The binder covers a mostly helical face of the bacterial protein AdaA, where aromatic and aliphatic side chains lie among charged and polar ones. It is a helical minibinder of 82 residues. All structures and binding outcomes here are computed predictions, with no measurement behind them.

Target sequence: MLIKHRMTRKAFPKIYLYRRIVYAKLFIDNHYDEKIDLDNIADAAFFSRFHFIRLFHAVYKKTPHQHLSFVRIEKAKLLLTSGLSVSQVCYAVGFESASSFAGLFKRLTGQNPSVYQKDQHKRLTDIAKTPLKYIPNCFAEKKGWR

Starting binder: GMSAEEVVEEALRMMREAKESEDRVEKALEAFDFLMDWAEKQGSLDEEARREFAEALSRMESIMKENFSKEERRRVLERLAQ

Computed backbone of the complex, before any changes:
Amino acid sequence: MLIKHRMTRKAFPKIYLYRRIVYAKLFIDNHYDEKIDLDNIADAAFFSRFHFIRLFHAVYKKTPHQHLSFVRIEKAKLLLTSGLSVSQVCYAVGFESASSFAGLFKRLTGQNPSVYQKDQHKRLTDIAKTPLKYIPNCFAEKKGWR
Amino acid sequence: GMSAEEVVEEALRMMREAKESEDRVEKALEAFDFLMDWAEKQGSLDEEARREFAEALSRMESIMKENFSKEERRRVLERLAQ
């Protein structure tokens, strides 16, 4: 079955679909902390938002919104171990609402951000108290035997 | 033509060469253009080709993050927008 009315016009500009979804991913990866207008990325009269989202998902296995959410939460996980408050981390990764941040963080990680932060602090404290099992001193002593 | 695996290997080789070049922004853009031009010629990618394409992009981005300055990465992104 052929959709003739949409496929016959070479008067329309060529649309580089893969260029657009590569640009969109790289833009999200580098600007996740900003207010992003995902509709603005999906360009032009012939490049429907549906085709952009479908191709993005086909290639990356996430919608653009899902990818933005993923990048923000992954960065938040790192920042929660840096000494910033949960509120500071929320705004640093581009959220405008602490409740929206906490809800998404829990959906993607299984924990509230404050619980995650507390657990990571405990892990880091426990690691610092755990002696090394192998003996780096053996390397130092071997060096000193000369 | 080249298979998806062969295209990915060439794009990655081009990106590794770019990181060693004085004109690494231009060389990186050549690598992206090579990969994207191939994908556009295919029209659609089967699951294996899609996986290879997405993995190549991720690895190329990682090479840039590790070896390019923030300004160089910004220039690549601006050029890809146009």
């Amino acid at each position: 079955m052929l959709i003739k009315h949409r496929m016959t016009r070479k008067a329309f500009p060529k649309i580089y679909l893969y260029r657009r979804i590569v640009y969109a991913k790289l833009f999200i990866d580098n600007h996740y902390d900003e207010k992003i207008d995902l509709d603005n990325i999906a360009d032009a009269a012939f490049f429907s938002r549906f085709h952009f989202i479908r191709l993005f998902h086909a290639v990356y296995k996430k919608t653009p919104h899902q990818h933005l959410s993923f990048v923000r939460i992954e960065k938040a996980k790192l920042l929660l171990t840096s000494g910033l408050s949960v509120s500071q981390v929320c705004y640093a990764v581009g959220f405008e609402s602490a409740s929206s941040f906490a809800g998404l963080f829990k959906r993607l990680t299984g924990q509230n951000p404050s619980v995650y932060q507390k657990d990571q602090h405990k892990r880091l404290t426990d690691i610092a108290k755990t002696p090394l099992k192998y003996i780096p001193n053996c390397f130092a002593e071997k060096k000193g035997w000369r | 033509g080249m298979s998806a695996e062969e295209v990915v290997e060439e794009a990655l080789r081009m990106m590794r060469e770019a990181k060693e070049s004085e004109d690494r922004v231009e060389k990186a853009l050549e690598a992206f253009d090579f990969l994207m031009d191939w994908a556009e010629k295919q029209g659609s990618l089967d699951e294996e080709a899609r996986r290879e394409f997405a993995e190549a992009l991720s690895r190329m981005e990682s090479i840039m993050k590790e070896n390019f300055s923030k300004e160089e990465r910004r220039r690549v992104l601006e050029r890809l927008a146009q």

At the outset, the binder's second, third and fourth helices meet the target's Tyr18, Arg19, Val22, Tyr23, Leu26 and Phe27, with the third also reaching Ala58 through Lys61. Each design is compared with the parent sequence, meaning the best one so far.

R50V/R73K/A81Q is predicted to be neutral. Binder Val50 only grazes the target's Ala58 and Val59, where arginine packed, and Lys73 stays as marginal near target Asn30 as Arg73 was. Binder Gln81 adds a hydrogen bond to target Tyr23, but the pose shifts and contacts change elsewhere. Gains and losses may cancel, and the parent sequence stays.

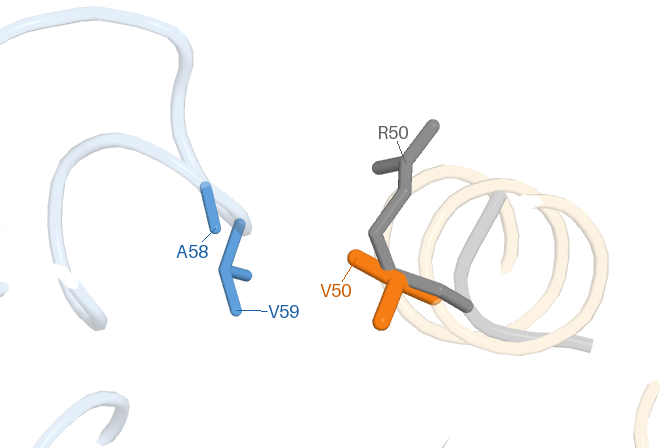
R50V near target Ala58 and Val59, with the old binder laid onto the new pose; in the close-ups the old side chain is gray, the new one orange and target residues blue. Throughout, dashed lines are the polar contacts of just the one model drawn; the discussion ignores those that don't recur across predictions.

A81G is predicted to be beneficial. In the binder's fourth helix, Ala81 packed against target Tyr23, whereas glycine just brushes Tyr23 and Arg20. Less contact does not readily explain a gain, although glycine's flexibility might let the helix end settle more comfortably. This becomes the parent sequence.

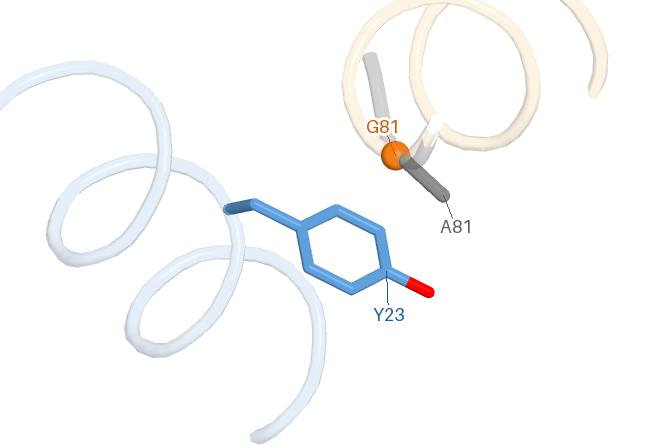
A81G beside target Tyr23.

L57F scores far below the parent sequence and is dropped. Leu57, in the binder's third helix, rests on target Val22, and with phenylalanine the complex has no reliable modelled arrangement. A rigid ring may be too bulky for this spot.

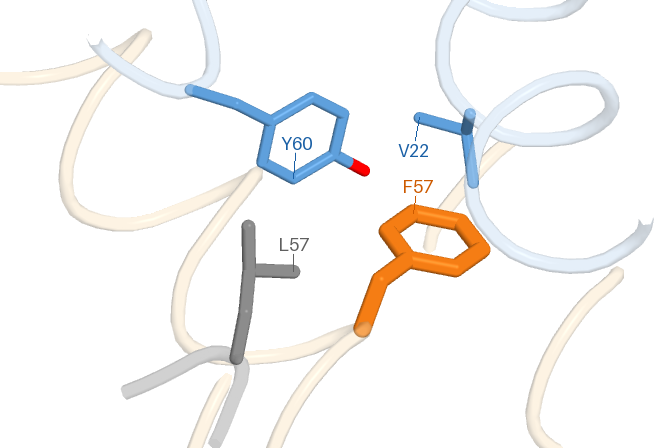
L57F with target Val22 and Tyr60.

R51N/S58E/L77I is predicted to be helpful. Binder Ile77 keeps leucine's packing on the target's Tyr23, Leu26 and Phe27 and extends it to Asn30. Binder Asn51 skims target Lys61, while position 58 has no persistent contact before or after. A better fit of the branched side chain is plausible, but no replacement can be credited separately. All three carry forward.

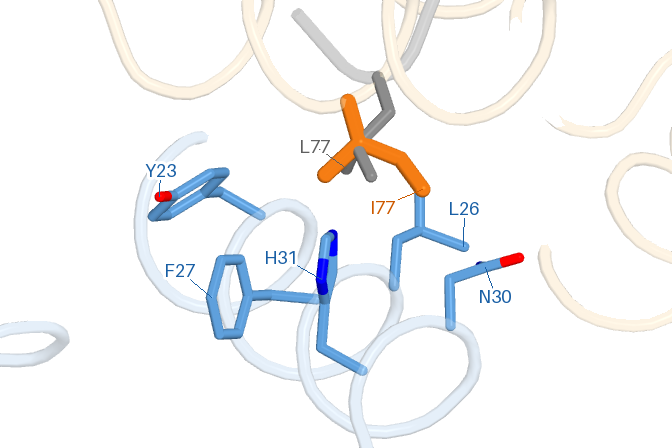
L77I among target Tyr23, Leu26, Phe27, Asn30 and His31.

For A39L, the predicted effect is neutral. Both alanine and leucine at this second-helix position pack on target Tyr18. Binder Glu40 loses its hydrogen bonds to the backbone of target Leu17 and Tyr18, while binder Arg73 gains one to target Asn30. The extra bulk seems to buy nothing overall, so alanine stays.

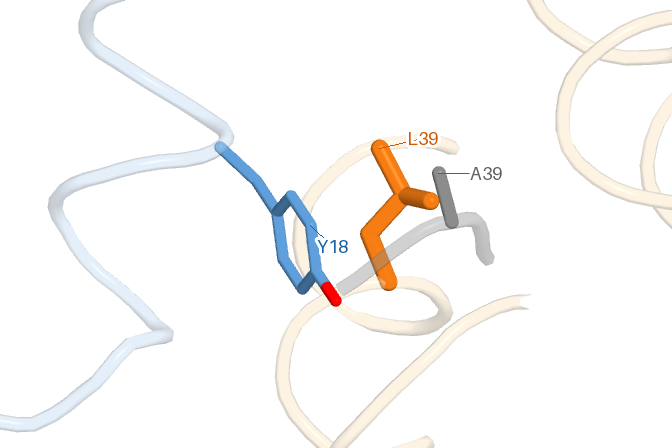
A39L next to target Tyr18.

F32L/A39N/E47T is predicted to be deleterious. Binder Phe32 covered the target's Val22 and Leu26, and the smaller leucine holds neither. Binder Asn39 still meets target Tyr18, Thr47 gives up a faint contact with target Lys61, and Glu40 again loses its backbone hydrogen bonds. The lost aromatic packing is a reasonable suspect, though it is not isolated. None of these is kept.

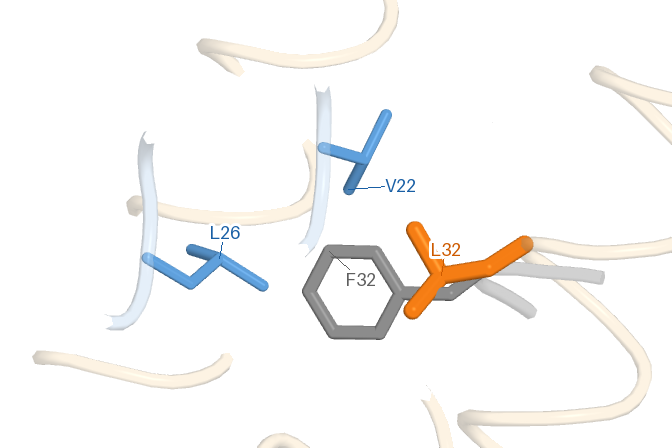
F32L with target Val22 and Leu26.

I77K scores far below the parent sequence. Binder Ile77 sits against the largely nonpolar patch of target Tyr23, Leu26 and Phe27, and the lysine variant cannot be placed on the target with confidence. Burying a charge there would probably cost hydration with little in return. Isoleucine remains.

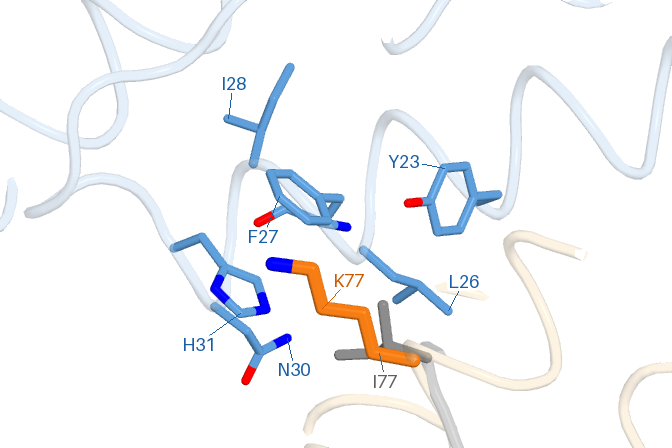
I77K, with the variant laid onto the earlier pose, near target Tyr23, Leu26, Phe27, Ile28, Asn30 and His31.

R79K is predicted to be harmless, with no gain to carry forward. Neither side chain at this fourth-helix position makes lasting contact with the target, and the charge is preserved, so little change is expected.

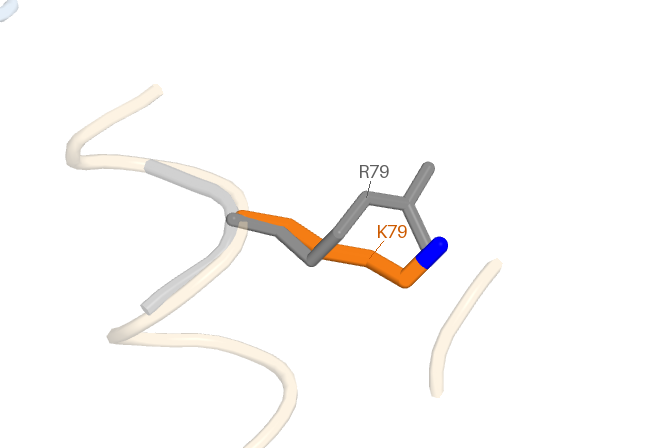
R79K, with no target residue close enough to be drawn.

A54W comes out neutral in the prediction. Ala54, in the binder's third helix, packed only on target Val59, whereas tryptophan reaches Phe12, Tyr18, Ile21, Val22 and Tyr60 as well. However, the pose moves, binder Ala39 leaves target Tyr18, and binder Glu40 trades contacts with target Tyr16 and Leu17 for a salt bridge to Arg19. Broader packing at one position may be offset by rearrangement around it. Ala54 stays.

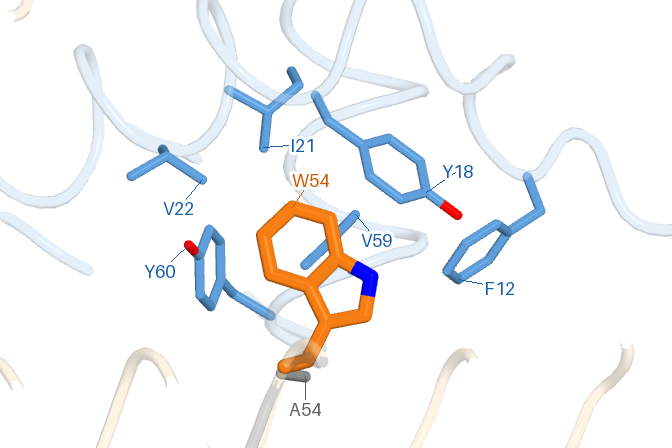
A54W among target Phe12, Tyr18, Ile21, Val22, Val59 and Tyr60, with the old binder laid onto the new pose.

L80Y is predicted to be very harmful. Leu80, in the binder's fourth helix, only lightly touches the target's Arg19, Tyr23 and Leu26, yet tyrosine leaves no dependable binding pose. Light contact need not mean spare room, and the ring may crowd the interface or the binder's own helices. Leucine is retained.

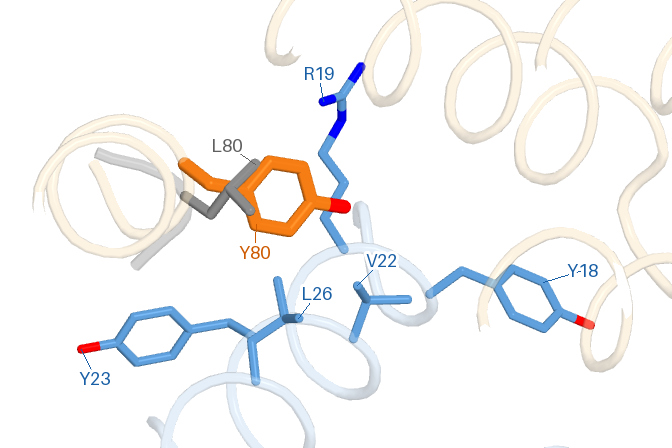
L80Y near target Tyr18, Arg19, Val22, Tyr23 and Leu26.

E61P scores below the parent sequence and is discarded. Binder Glu61 forms a salt bridge with target Lys25, hydrogen-bonds to Asn30 and packs on Leu26 and Asp29, despite sharing the aspartate's charge. Proline keeps only the Leu26 contact. New hydrogen bonds from the binder's backbone at 57 and 81 apparently fail to make up for the lost polar partners, and proline may also strain the third helix.

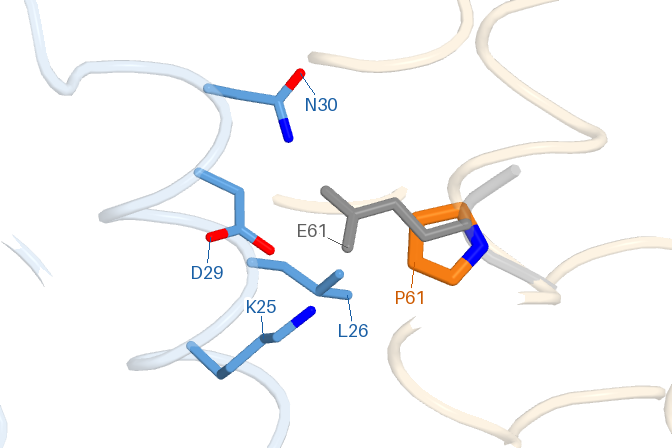
E61P with target Lys25, Leu26, Asp29 and Asn30.

L45I is predicted to be neutral, leaving the parent sequence unchanged. This residue lies in the loop between the binder's second and third helices, and both isomers pack on target Tyr18. Their similar size and nonpolar character probably make them interchangeable here.

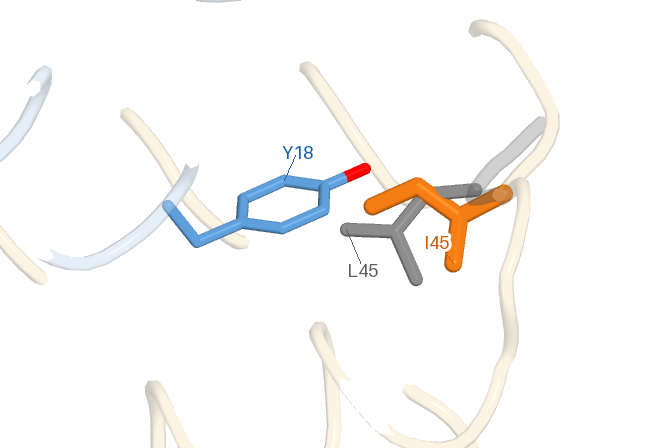
L45I against target Tyr18.

M36F scores far above the parent sequence and takes its place. Met36, in the binder's second helix, packed on target Arg19 and Val22, and phenylalanine keeps both while adding Tyr18. A flat ring plausibly suits a site made of a tyrosine, a valine and the long arm of an arginine. Nearby, binder Ala39, Glu40 and Leu45 all gain packing on target Ile15. The predicted improvement comes even though Ala39 leaves target Tyr18 and Glu40 loses its contacts with target Tyr16 and Leu17.

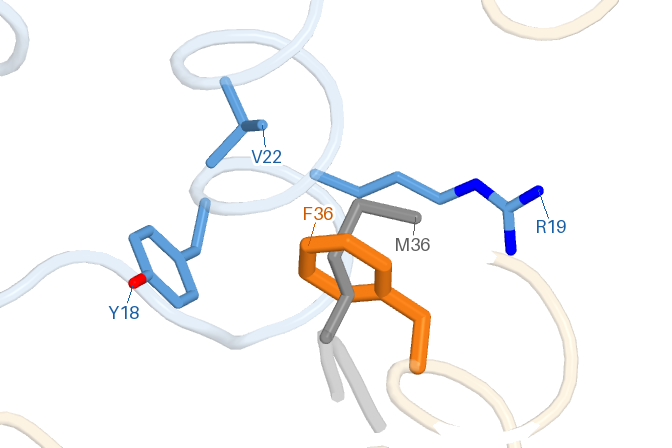
M36F with target Tyr18, Arg19 and Val22.

R50K/G81P/Q82R is predicted to be strongly deleterious. Binder Arg50 now packs on target Phe12, and lysine does too. Binder Pro81 rests on target Arg19 but loses glycine's backbone hydrogen bond to Arg20, while Arg82 packs on target Tyr23. The salt bridge from binder Asp33 to target Arg19 also disappears, as does packing by binder Phe32 and Leu45 on target Leu26 and Tyr18, respectively. Proline may distort the helix end, but the blame cannot be divided, and all three are dropped.

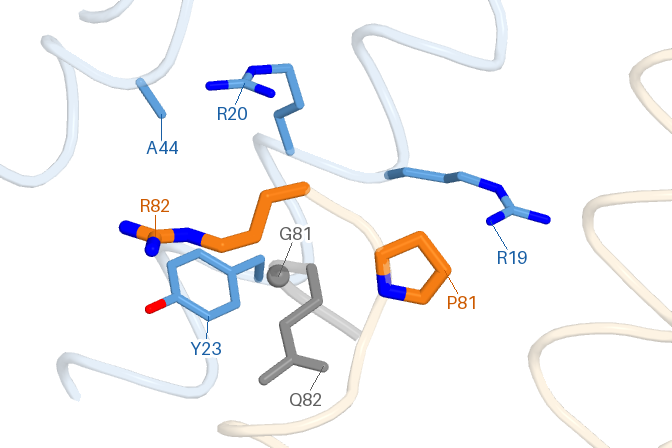
Q82R and G81P near target Arg19, Arg20, Tyr23 and Ala44, with the old binder laid onto the new pose.

F36E scores far below the parent sequence. Without the binder's ring against target Tyr18, Arg19 and Val22, no credible pose emerges. Glutamate might look like a partner for Arg19, but methionine and phenylalanine both suggest that this site calls for nonpolar packing. Phe36 stays.

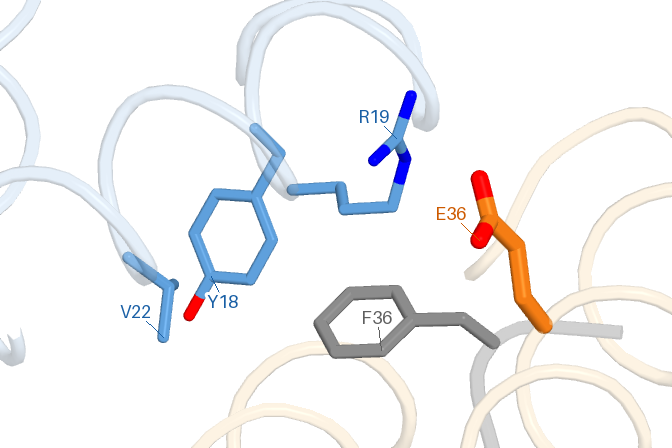
F36E with target Tyr18, Arg19 and Val22.

The prediction for L45N/L57M/E61M is strongly harmful, and the parent sequence stands. Binder Leu45 now packs on the target's Phe12, Ile15 and Tyr18, and asparagine holds none of them. Binder Met57 preserves contact with target Val22, while Met61 keeps target Leu26 but loses the Lys25 salt bridge. The pose shifts as well. Either the lost loop packing or the lost charge pair could contribute.

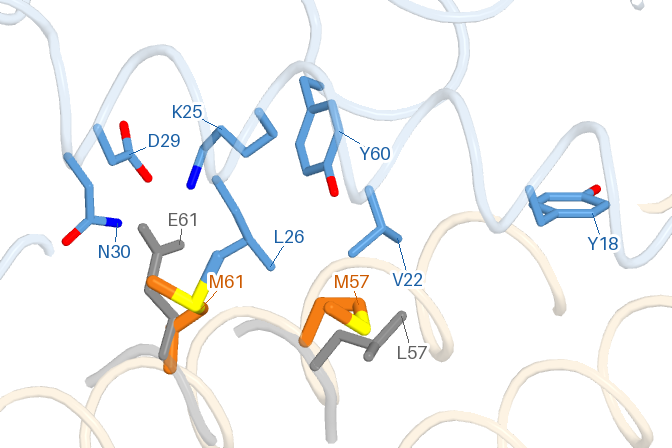
E61M and L57M with target Tyr18, Val22, Lys25, Leu26, Asp29, Asn30 and Tyr60.

R50F scores far below the parent sequence, so arginine stays. Binder Arg50 lay against target Phe12, but phenylalanine packs on Ala58 and Val59 in a shifted pose. Binder Phe32 comes off target Leu26, and binder Ala39 and Leu45 come off target Ile15. Since valine was tolerated in an earlier combination, the trouble may be the ring's fit in this arrangement more than the missing charge.

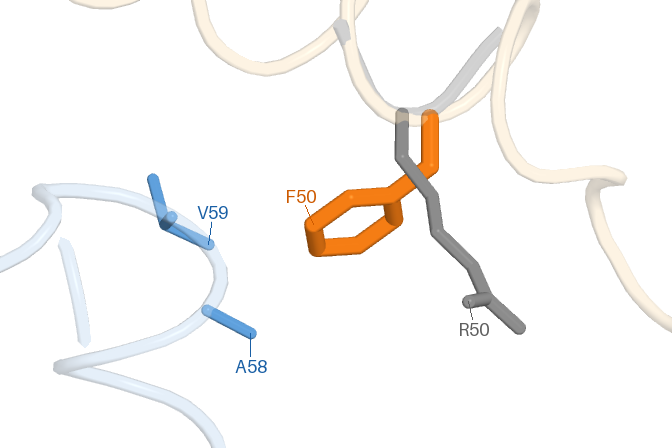
R50F near target Ala58 and Val59, with the old binder laid onto the new pose.

R74N is predicted to be deleterious and is not adopted. From the binder's fourth helix, Arg74 packs on the target's Asn30 and His31, hydrogen-bonds to the Asn30 backbone and forms salt bridges with the target's Asp33 and Glu34. Asparagine merely brushes Asn30 and His31. This acidic loop appears to reward both reach and positive charge.

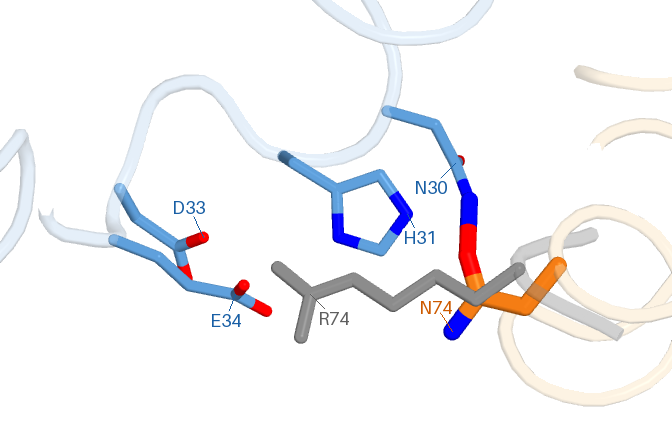
R74N with target Asn30, His31, Asp33 and Glu34.

L45Q is predicted to be strongly deleterious. Glutamine in the binder's loop abandons leucine's packing on target Phe12, Ile15 and Tyr18. The pose moves, and binder Phe32, Ala39 and Arg50 lose target Leu26, Ile15 and Phe12, respectively. Together with the earlier tolerance of isoleucine and the loss of contact with asparagine, this points to a nonpolar anchor at 45. Leucine stays.

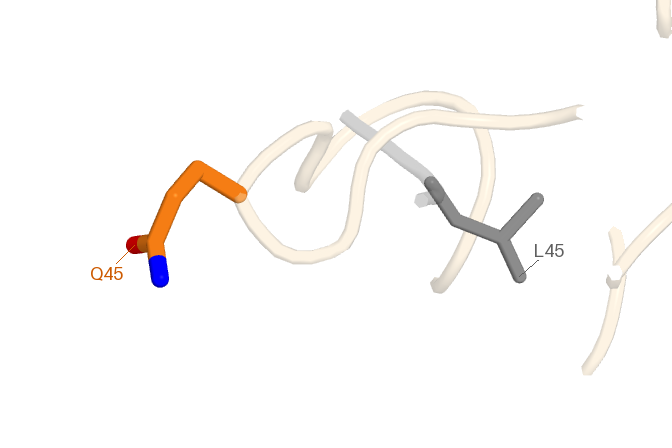
L45Q, with the old binder laid onto the new pose and no target residue close enough to be drawn.

The best design overall is M36F/R51N/S58E/L77I/A81G relative to the start. It scores far above the starting binder, and its interface is predicted with confidence.

Final binder: GMSAEEVVEEALRMMREAKESEDRVEKALEAFDFLFDWAEKQGSLDEEARNEFAEALERMESIMKENFSKEERRRVIERLGQ

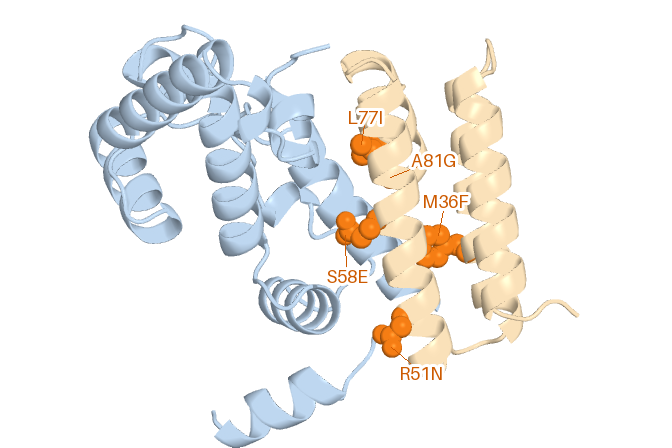
The whole final complex, with the target pale blue, the binder pale orange and side chains that differ from the start as orange spheres.

For this target, the predictions favor a nonpolar center on the binder. That means phenylalanine at 36 against target Tyr18, Arg19 and Val22, and an aliphatic residue at 45 against target Phe12, Ile15 and Tyr18. They also favor leucine at 57 on target Val22 and isoleucine or leucine at 77 on target Tyr23, Leu26 and Phe27. Binder Phe32 on target Leu26 looks worth keeping, on less direct evidence, and glycine is preferred to alanine at 81.

Around that center, the predictions favor complementary charges: binder Arg74 for the target's Asp33 and Glu34, and binder Glu61 for target Lys25. The final model also pairs binder Asp33, Glu58 and Lys70 with target Arg19, Lys25 and Asp33, respectively, though none of these is tested alone.

The replacements to avoid, as modelled, are charges at binder positions 36 and 77, polar side chains at 45, proline at 61, a short neutral residue at 74, and aromatic rings at 50, 57 and 80. Extra bulk at 39 or 54 brings no predicted gain, so where a large side chain sits seems to matter more than how much of the target it touches.